# Fitting a nanobody to the helices of a carrier domain

A helical surface that mixes hydrophobic and charged side chains poses a double problem: a binder must cover the greasy patches without burying polar groups unpaired. The site on this target, a carrier domain-containing protein, was such a surface, with isoleucines, a methionine and a tyrosine among acidic, basic and amide groups. All structures and binding outcomes here were predicted, and none was measured.

Target sequence: MTSKSARFEEILTIIQNIIADMTGNEIEDVDPQYNLEDDLGITEIDFKRILKTINSYFNIELNHKEISEEIETVTELTILVQDESELG

Starting nanobody: QVQLQESGGGLVQAGGSLRLSCAASGTTISGSWNGWYRQAPGKEREFVATIFINGNIVYADSVKGRFTISRDNAKNTVYLQMNSLKPEDTAVYYCAVFEVSEDVRLYWGQGTQVTVSS

Numbering is sequential along each chain and follows no antibody scheme. Residues belong to the nanobody unless marked as the target's. Each design was made from, and compared with, the best one so far, called the parent.

## 1. F98L + V104I

F98L + V104I, both in CDR3, scored below the parent. F98 had rested against target S56 and Y57, whereas the smaller leucine only grazed target T53. Position 104 shifted from target T53 to K52, and W33 in CDR1 lost its contact with target M22. Thinner coverage of these residues may have been the cost, and the starting design remained the parent.

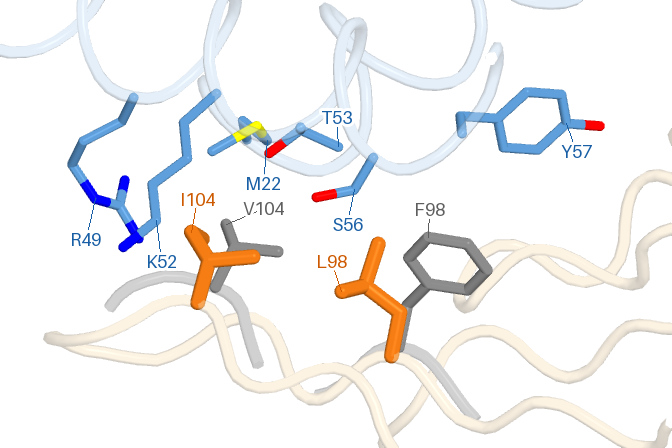
V104I and F98L near target T53, S56 and Y57, with old side chains in gray, new ones in orange and target residues in blue. The close-ups each come from a single predicted structure, whose polar contacts are dashed; the text counts only contacts that most of the models share.

## 2. F52E + V58S + L106S

F52E + V58S + L106S scored far below the parent, and the model could not place it reliably. In CDR2, F52 had lain against target I14 and N17, and V58 against target I14. L106 in CDR3 had only brushed target S56. A carboxylate and a hydroxyl were probably poor covers for an isoleucine, although no single replacement could be blamed.

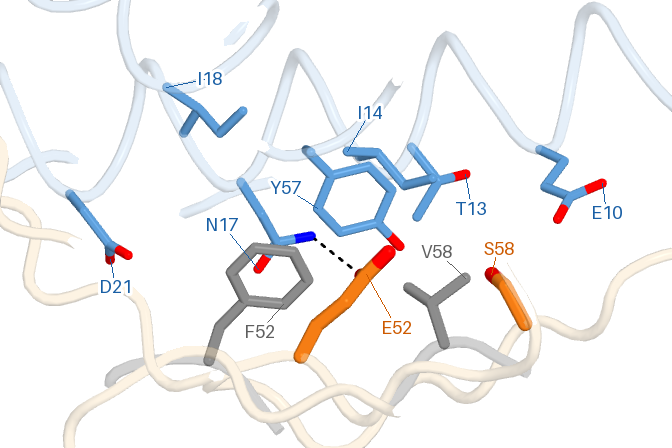
F52E and V58S near target I14 and N17.

## 3. Y59V + F98W

Y59V + F98W scored level with the parent, which was retained. Position 59 in CDR2 stayed at the fringe of target E10. Tryptophan at 98 kept the contact with target Y57 but not S56, while N54 lost its packing and backbone hydrogen bond to target D21. The larger ring was apparently tolerated, with no net benefit in this pairing.

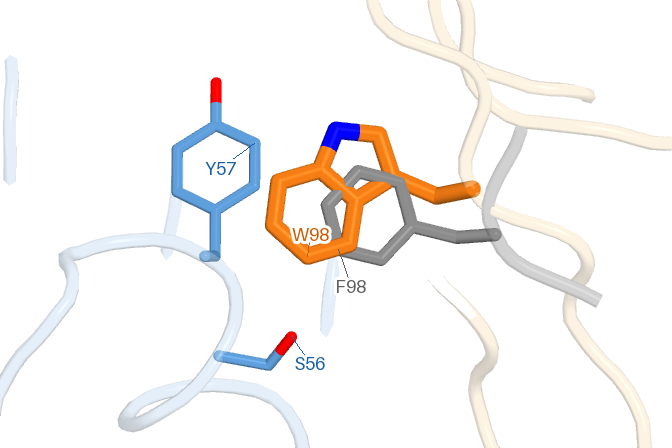
F98W beside target S56 and Y57.

## 4. V58W + F98L

V58W + F98L fell far below the parent and had no dependable binding mode. V58 had sat against target I14, and F98 against target S56 and Y57. Because design 1 had held a pose with F98L, suspicion fell mainly on the tryptophan, which may have been too bulky for the valine's place.

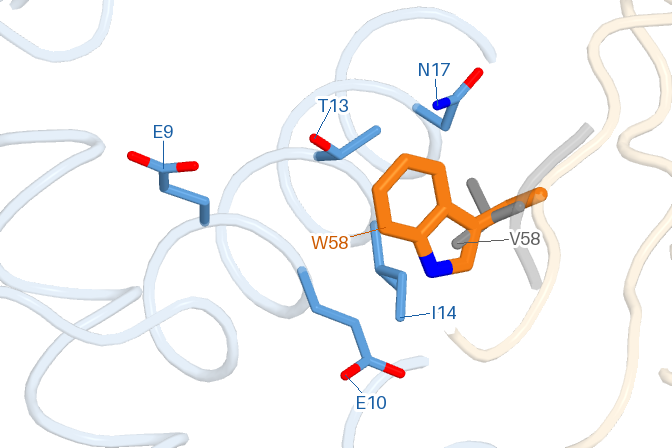
V58W near target E10, T13 and I14.

## 5. W33V + F52K

W33V + F52K scored far below the parent, with its position on the target unresolved. W33 had covered target I18, D21, M22 and T53 and hydrogen-bonded to target D21. Valine offered much less surface and no side-chain donor, while lysine put a charge where F52 had met target I14. Either change could have contributed.

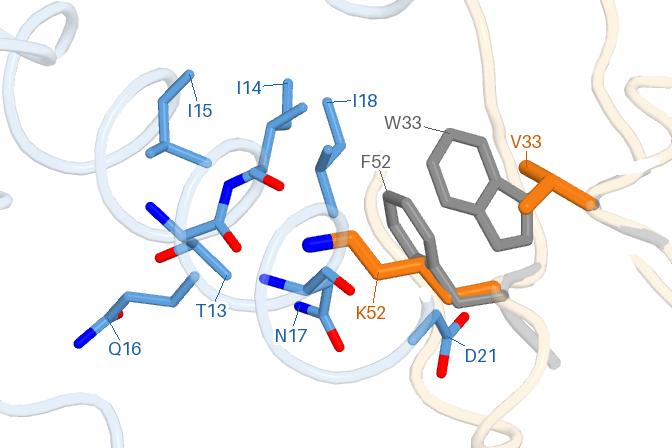
F52K and W33V near target I14, N17, I18 and D21, with the variant laid onto the earlier design's pose.

## 6. F52L + I53V

F52L + I53V, both in CDR2, also landed far below the parent and yielded no trustworthy complex. I53 had hydrogen-bonded to target D21 through its backbone, which valine could in principle still do. Leucine kept position 52 hydrophobic but removed the flat ring against target I14 and N17, suggesting that shape mattered there as well as greasiness.

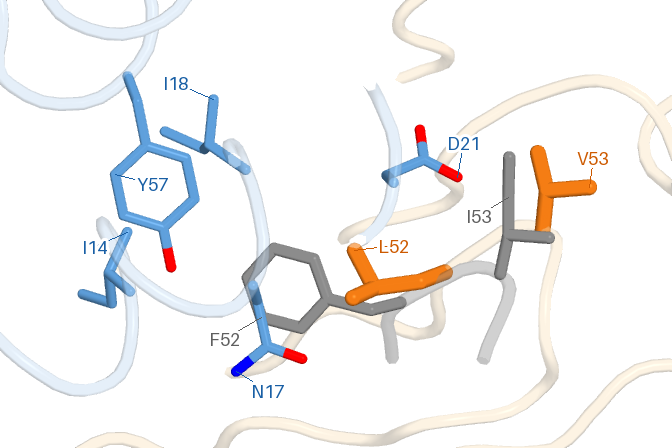
F52L and I53V near target I14, N17 and D21.

## 7. V100L + L106Q

V100L + L106Q, both in CDR3, scored above the parent. Where L106 had merely skimmed target S56, glutamine hydrogen-bonded to both its side chain and its backbone, a natural role for an amide. V104 also gained contact with that serine. Position 100 went from light contact with target M22 and R49 to nothing steady, and packing was lost between W33 and target M22 and between T50 and target Y57.

The new hydrogen bonds were a plausible source of the gain, though they were not tested alone. Both replacements were carried forward.

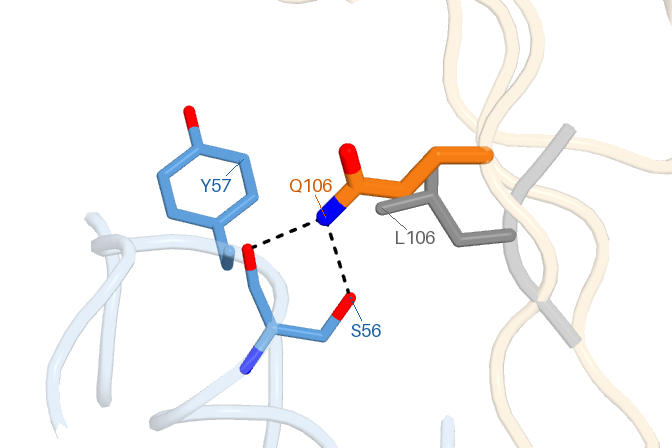
L106Q beside target S56 and Y57.

## 8. F98L + V104I

On the new parent, F98L + V104I again scored below. Leucine gave up the phenylalanine's contact with target Y57 and only grazed target T53 and S56. Position 104 kept target T53 but exchanged S56 for K52, and Q106 lost its hydrogen bonds to target S56. Y37, F47 and T50 gained contacts with target Y57, which apparently did not compensate. The pair was dropped.

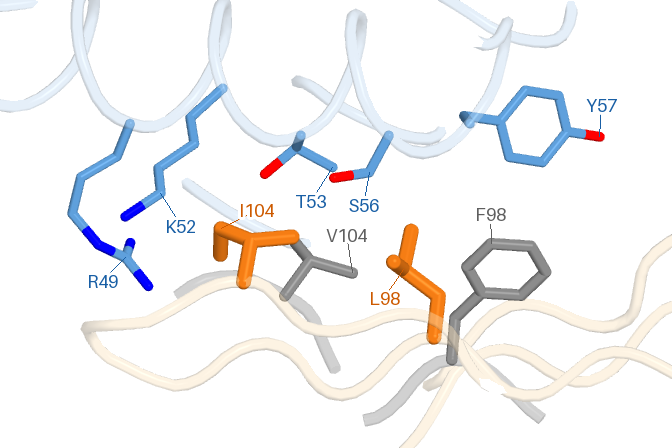
V104I and F98L near target K52, T53, S56 and Y57.

## 9. W33I + F98L + E102D

W33I + F98L + E102D scored above the parent and replaced it. Isoleucine at 33 lost the tryptophan's hydrogen bond to target D21 and only lightly touched target I18, D21 and T53. L98, however, now nestled against target T53, S56 and Y57, where F98 had reached only the tyrosine. D102 in CDR3 just reached the oppositely charged target R49, whereas E102 had lacked a steady partner.

F52 and I53 gained packing on target D21, and T50 on target Y57, while F47 lost target E10 and I14, and N54 its packing on target D21. Removing the bulky tryptophan may have let the neighboring side chains settle differently, which would explain why leucine fitted here but not earlier. The credit belonged to the set.

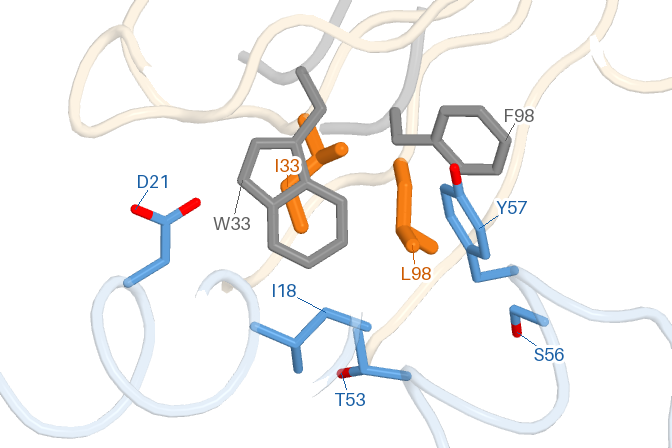
W33I and F98L near target I18, D21, T53, S56 and Y57.

## 10. N54S + Q106A

N54S + Q106A scored about even with the parent and was not adopted. Serine at 54 in CDR2 lost the asparagine's side-chain hydrogen bonds to target N17 and D21 but kept the backbone bond to target D21. Q106, by then only packing against target S56, became an alanine that scarcely reached it. Framework residue F47 gained target E10, I14 and Y57, while L98 lost target T53. Neither amide appeared essential in this background.

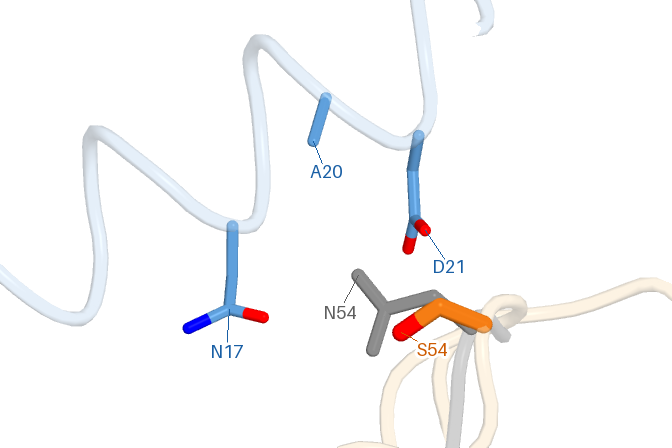
N54S near target N17, A20 and D21.

## 11. F52I + N56R

F52I + N56R scored far below the parent, and no reliable pose emerged. F52 had spanned target I14, N17 and D21, while N56 in CDR2 had leaned on and hydrogen-bonded to target N17. A branched side chain probably could not reproduce the ring's face, and arginine may have been too long for the asparagine's bond.

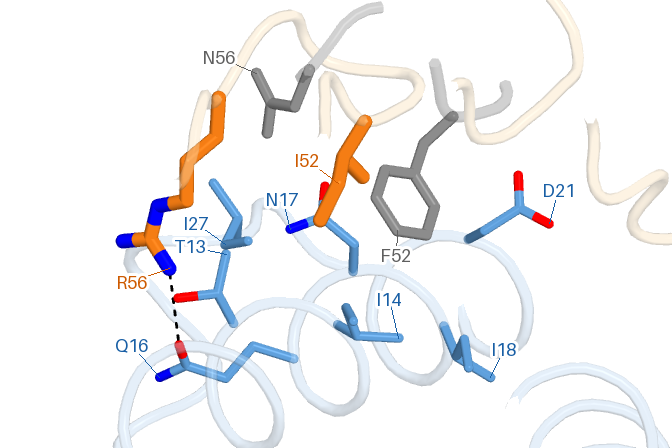
F52I and N56R near target I14, N17 and D21.

## 12. T50I + L98R

T50I + L98R dropped far below the parent and could not be positioned with confidence. Both positions had touched target Y57. Isoleucine removed the hydroxyl with which T50, in CDR2, had hydrogen-bonded to it. Arginine brought a long, charged chain into the leucine's place against target T53, S56 and Y57. Either could have disrupted the fit around the tyrosine.

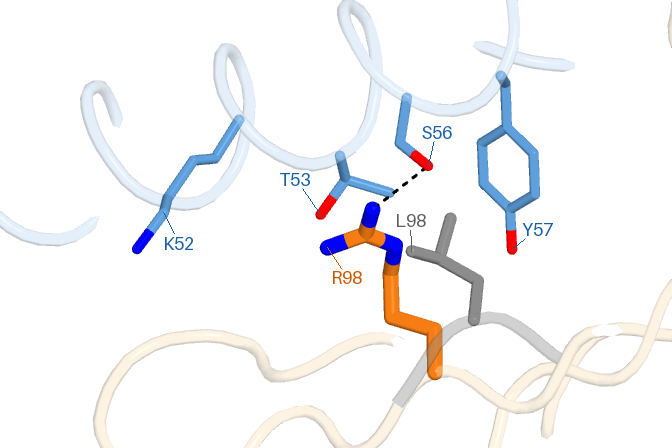
L98R near target K52, T53, S56 and Y57.

## 13. N54K + V104I

N54K + V104I scored above the parent, and both replacements were kept. Lysine gave up the asparagine's side-chain bonds to target N17 and D21, but lay along target A20 and D21 and hydrogen-bonded to the backbone of target A20. Its own backbone bond to target D21 survived, and its positive charge plausibly suited that acidic neighborhood.

Isoleucine at 104 retained target K52 and T53 and added R49, consistent with its extra carbon extending the packing surface. Elsewhere, L100 gained target M22, V58 target T13, and F47 target E10. Since V104I had also appeared in lower-scoring designs, its own contribution remained uncertain.

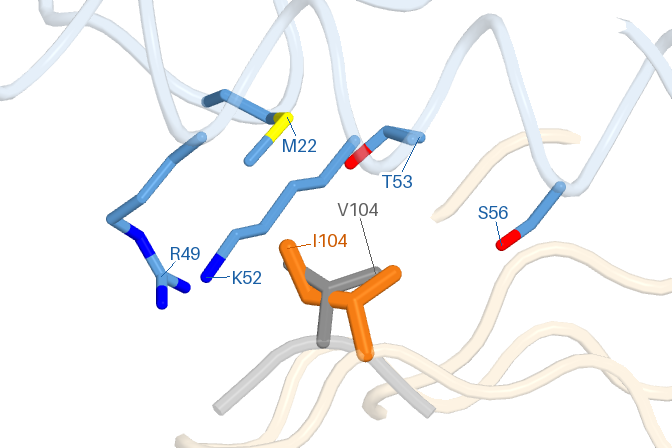
V104I near target R49, K52 and T53.

## 14. F52K + N56T + V58Y

F52K + N56T + V58Y scored far below the parent, without a credible docked structure. It altered a whole CDR2 surface: the ring against target I14, N17 and D21, the amide bonded to target N17, and the small side chain against target T13. The result echoed earlier losses of F52 and enlargement of V58, without separating them.

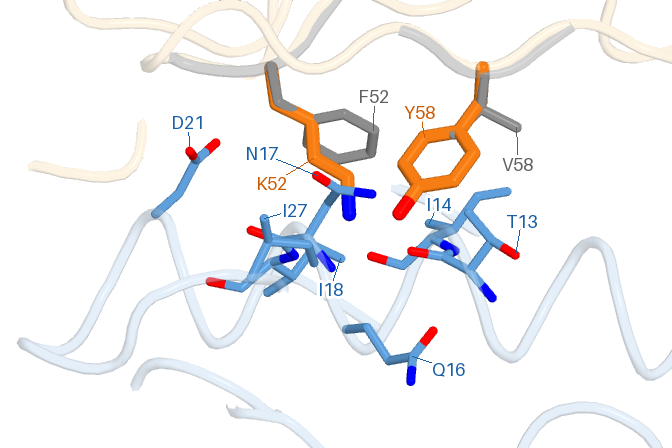
F52K and V58Y near target T13, I14, N17 and D21, with the variant laid onto the earlier design's pose.

## 15. T50G + L100H

T50G + L100H came in far below the parent, although it held a pose. Glycine lost the hydrogen bond and nearly all contact with target Y57. Histidine kept the leucine's contact with target M22 but not T53, and the backbone bonds from positions 100 and 101 to target R49 disappeared. New packing by I33 and F47 did not offset what was probably damage at both anchors.

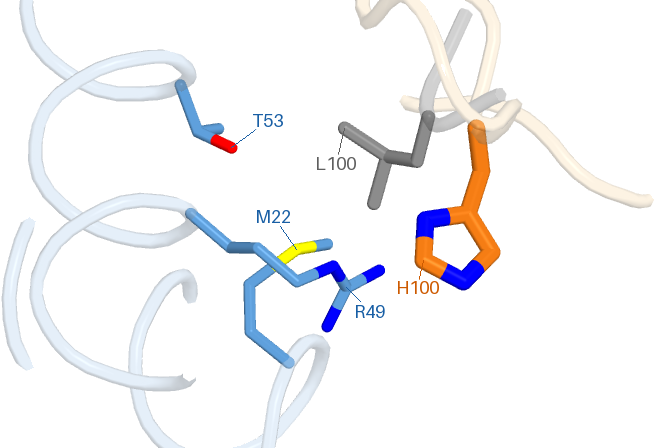
L100H near target M22, R49 and T53.

## 16. L98F + L100V

L98F + L100V, which restored the starting residues at both positions, scored below the parent. Phenylalanine kept target Y57 and valine kept target M22, but both lost target T53. The backbone bonds from positions 100 and 101 to target R49 vanished, as did the packing of I104 against it. Y37, K54 and Q106 gained hydrogen bonds, yet the leucine pair seemed to seat CDR3 better.

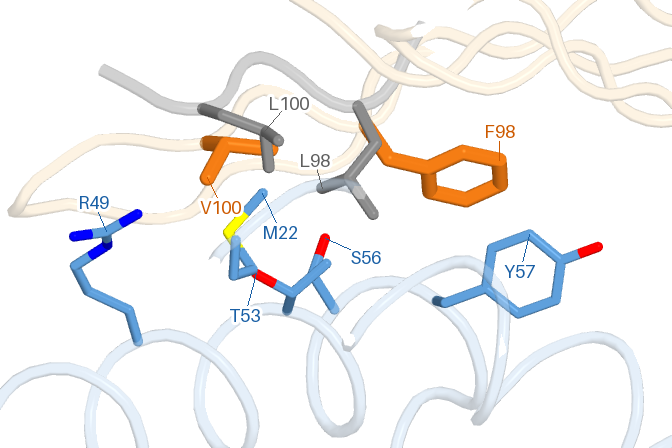
L100V and L98F near target M22, R49, T53 and Y57.

## What the predictions favored

Design 13 was the best overall. It carried W33I + N54K + F98L + V100L + E102D + V104I + L106Q, scored far above the starting nanobody and had a confidently predicted interface.

Final sequence: QVQLQESGGGLVQAGGSLRLSCAASGTTISGSINGWYRQAPGKEREFVATIFIKGNIVYADSVKGRFTISRDNAKNTVYLQMNSLKPEDTAVYYCAVLELSDDIRQYWGQGTQVTVSS

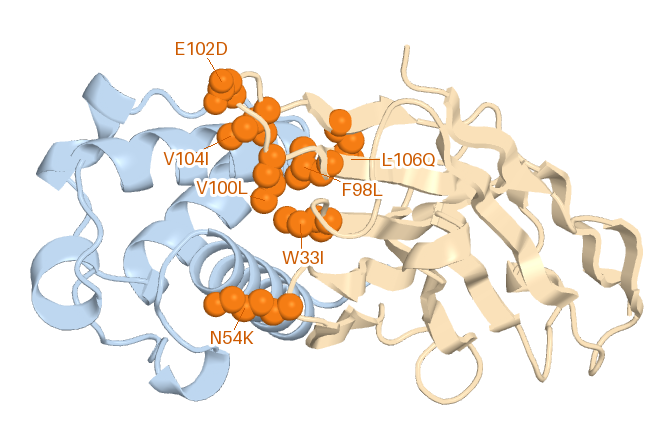
The whole final complex, with the target in pale blue, the binder in pale orange and side chains that differ from the start as orange spheres.

In CDR2, the predictions favored phenylalanine at 52 across target I14, N17 and D21, and a small hydroxyl-bearing threonine at 50 for target Y57. They also favored retaining asparagine at 56 for target N17 and a compact valine at 58 near target T13. The backbones of 53 and 54 held target D21, with lysine at 54 reaching target A20.

In CDR3, they favored aliphatic side chains at 98, 100 and 104 around target T53, extending to target Y57, M22, R49 and K52, with the backbones of 100 and 101 bonded to target R49. Leucine at 98 appeared in improved designs only alongside I33 and D102. Position 106 seemed more permissive.

The changes to avoid were charged or aliphatic substitutes for F52, loss of the T50 hydroxyl, serine or large aromatics at 58, and arginine at 98. Each was tried only with other replacements, so these cautions remained inferences about predicted binding.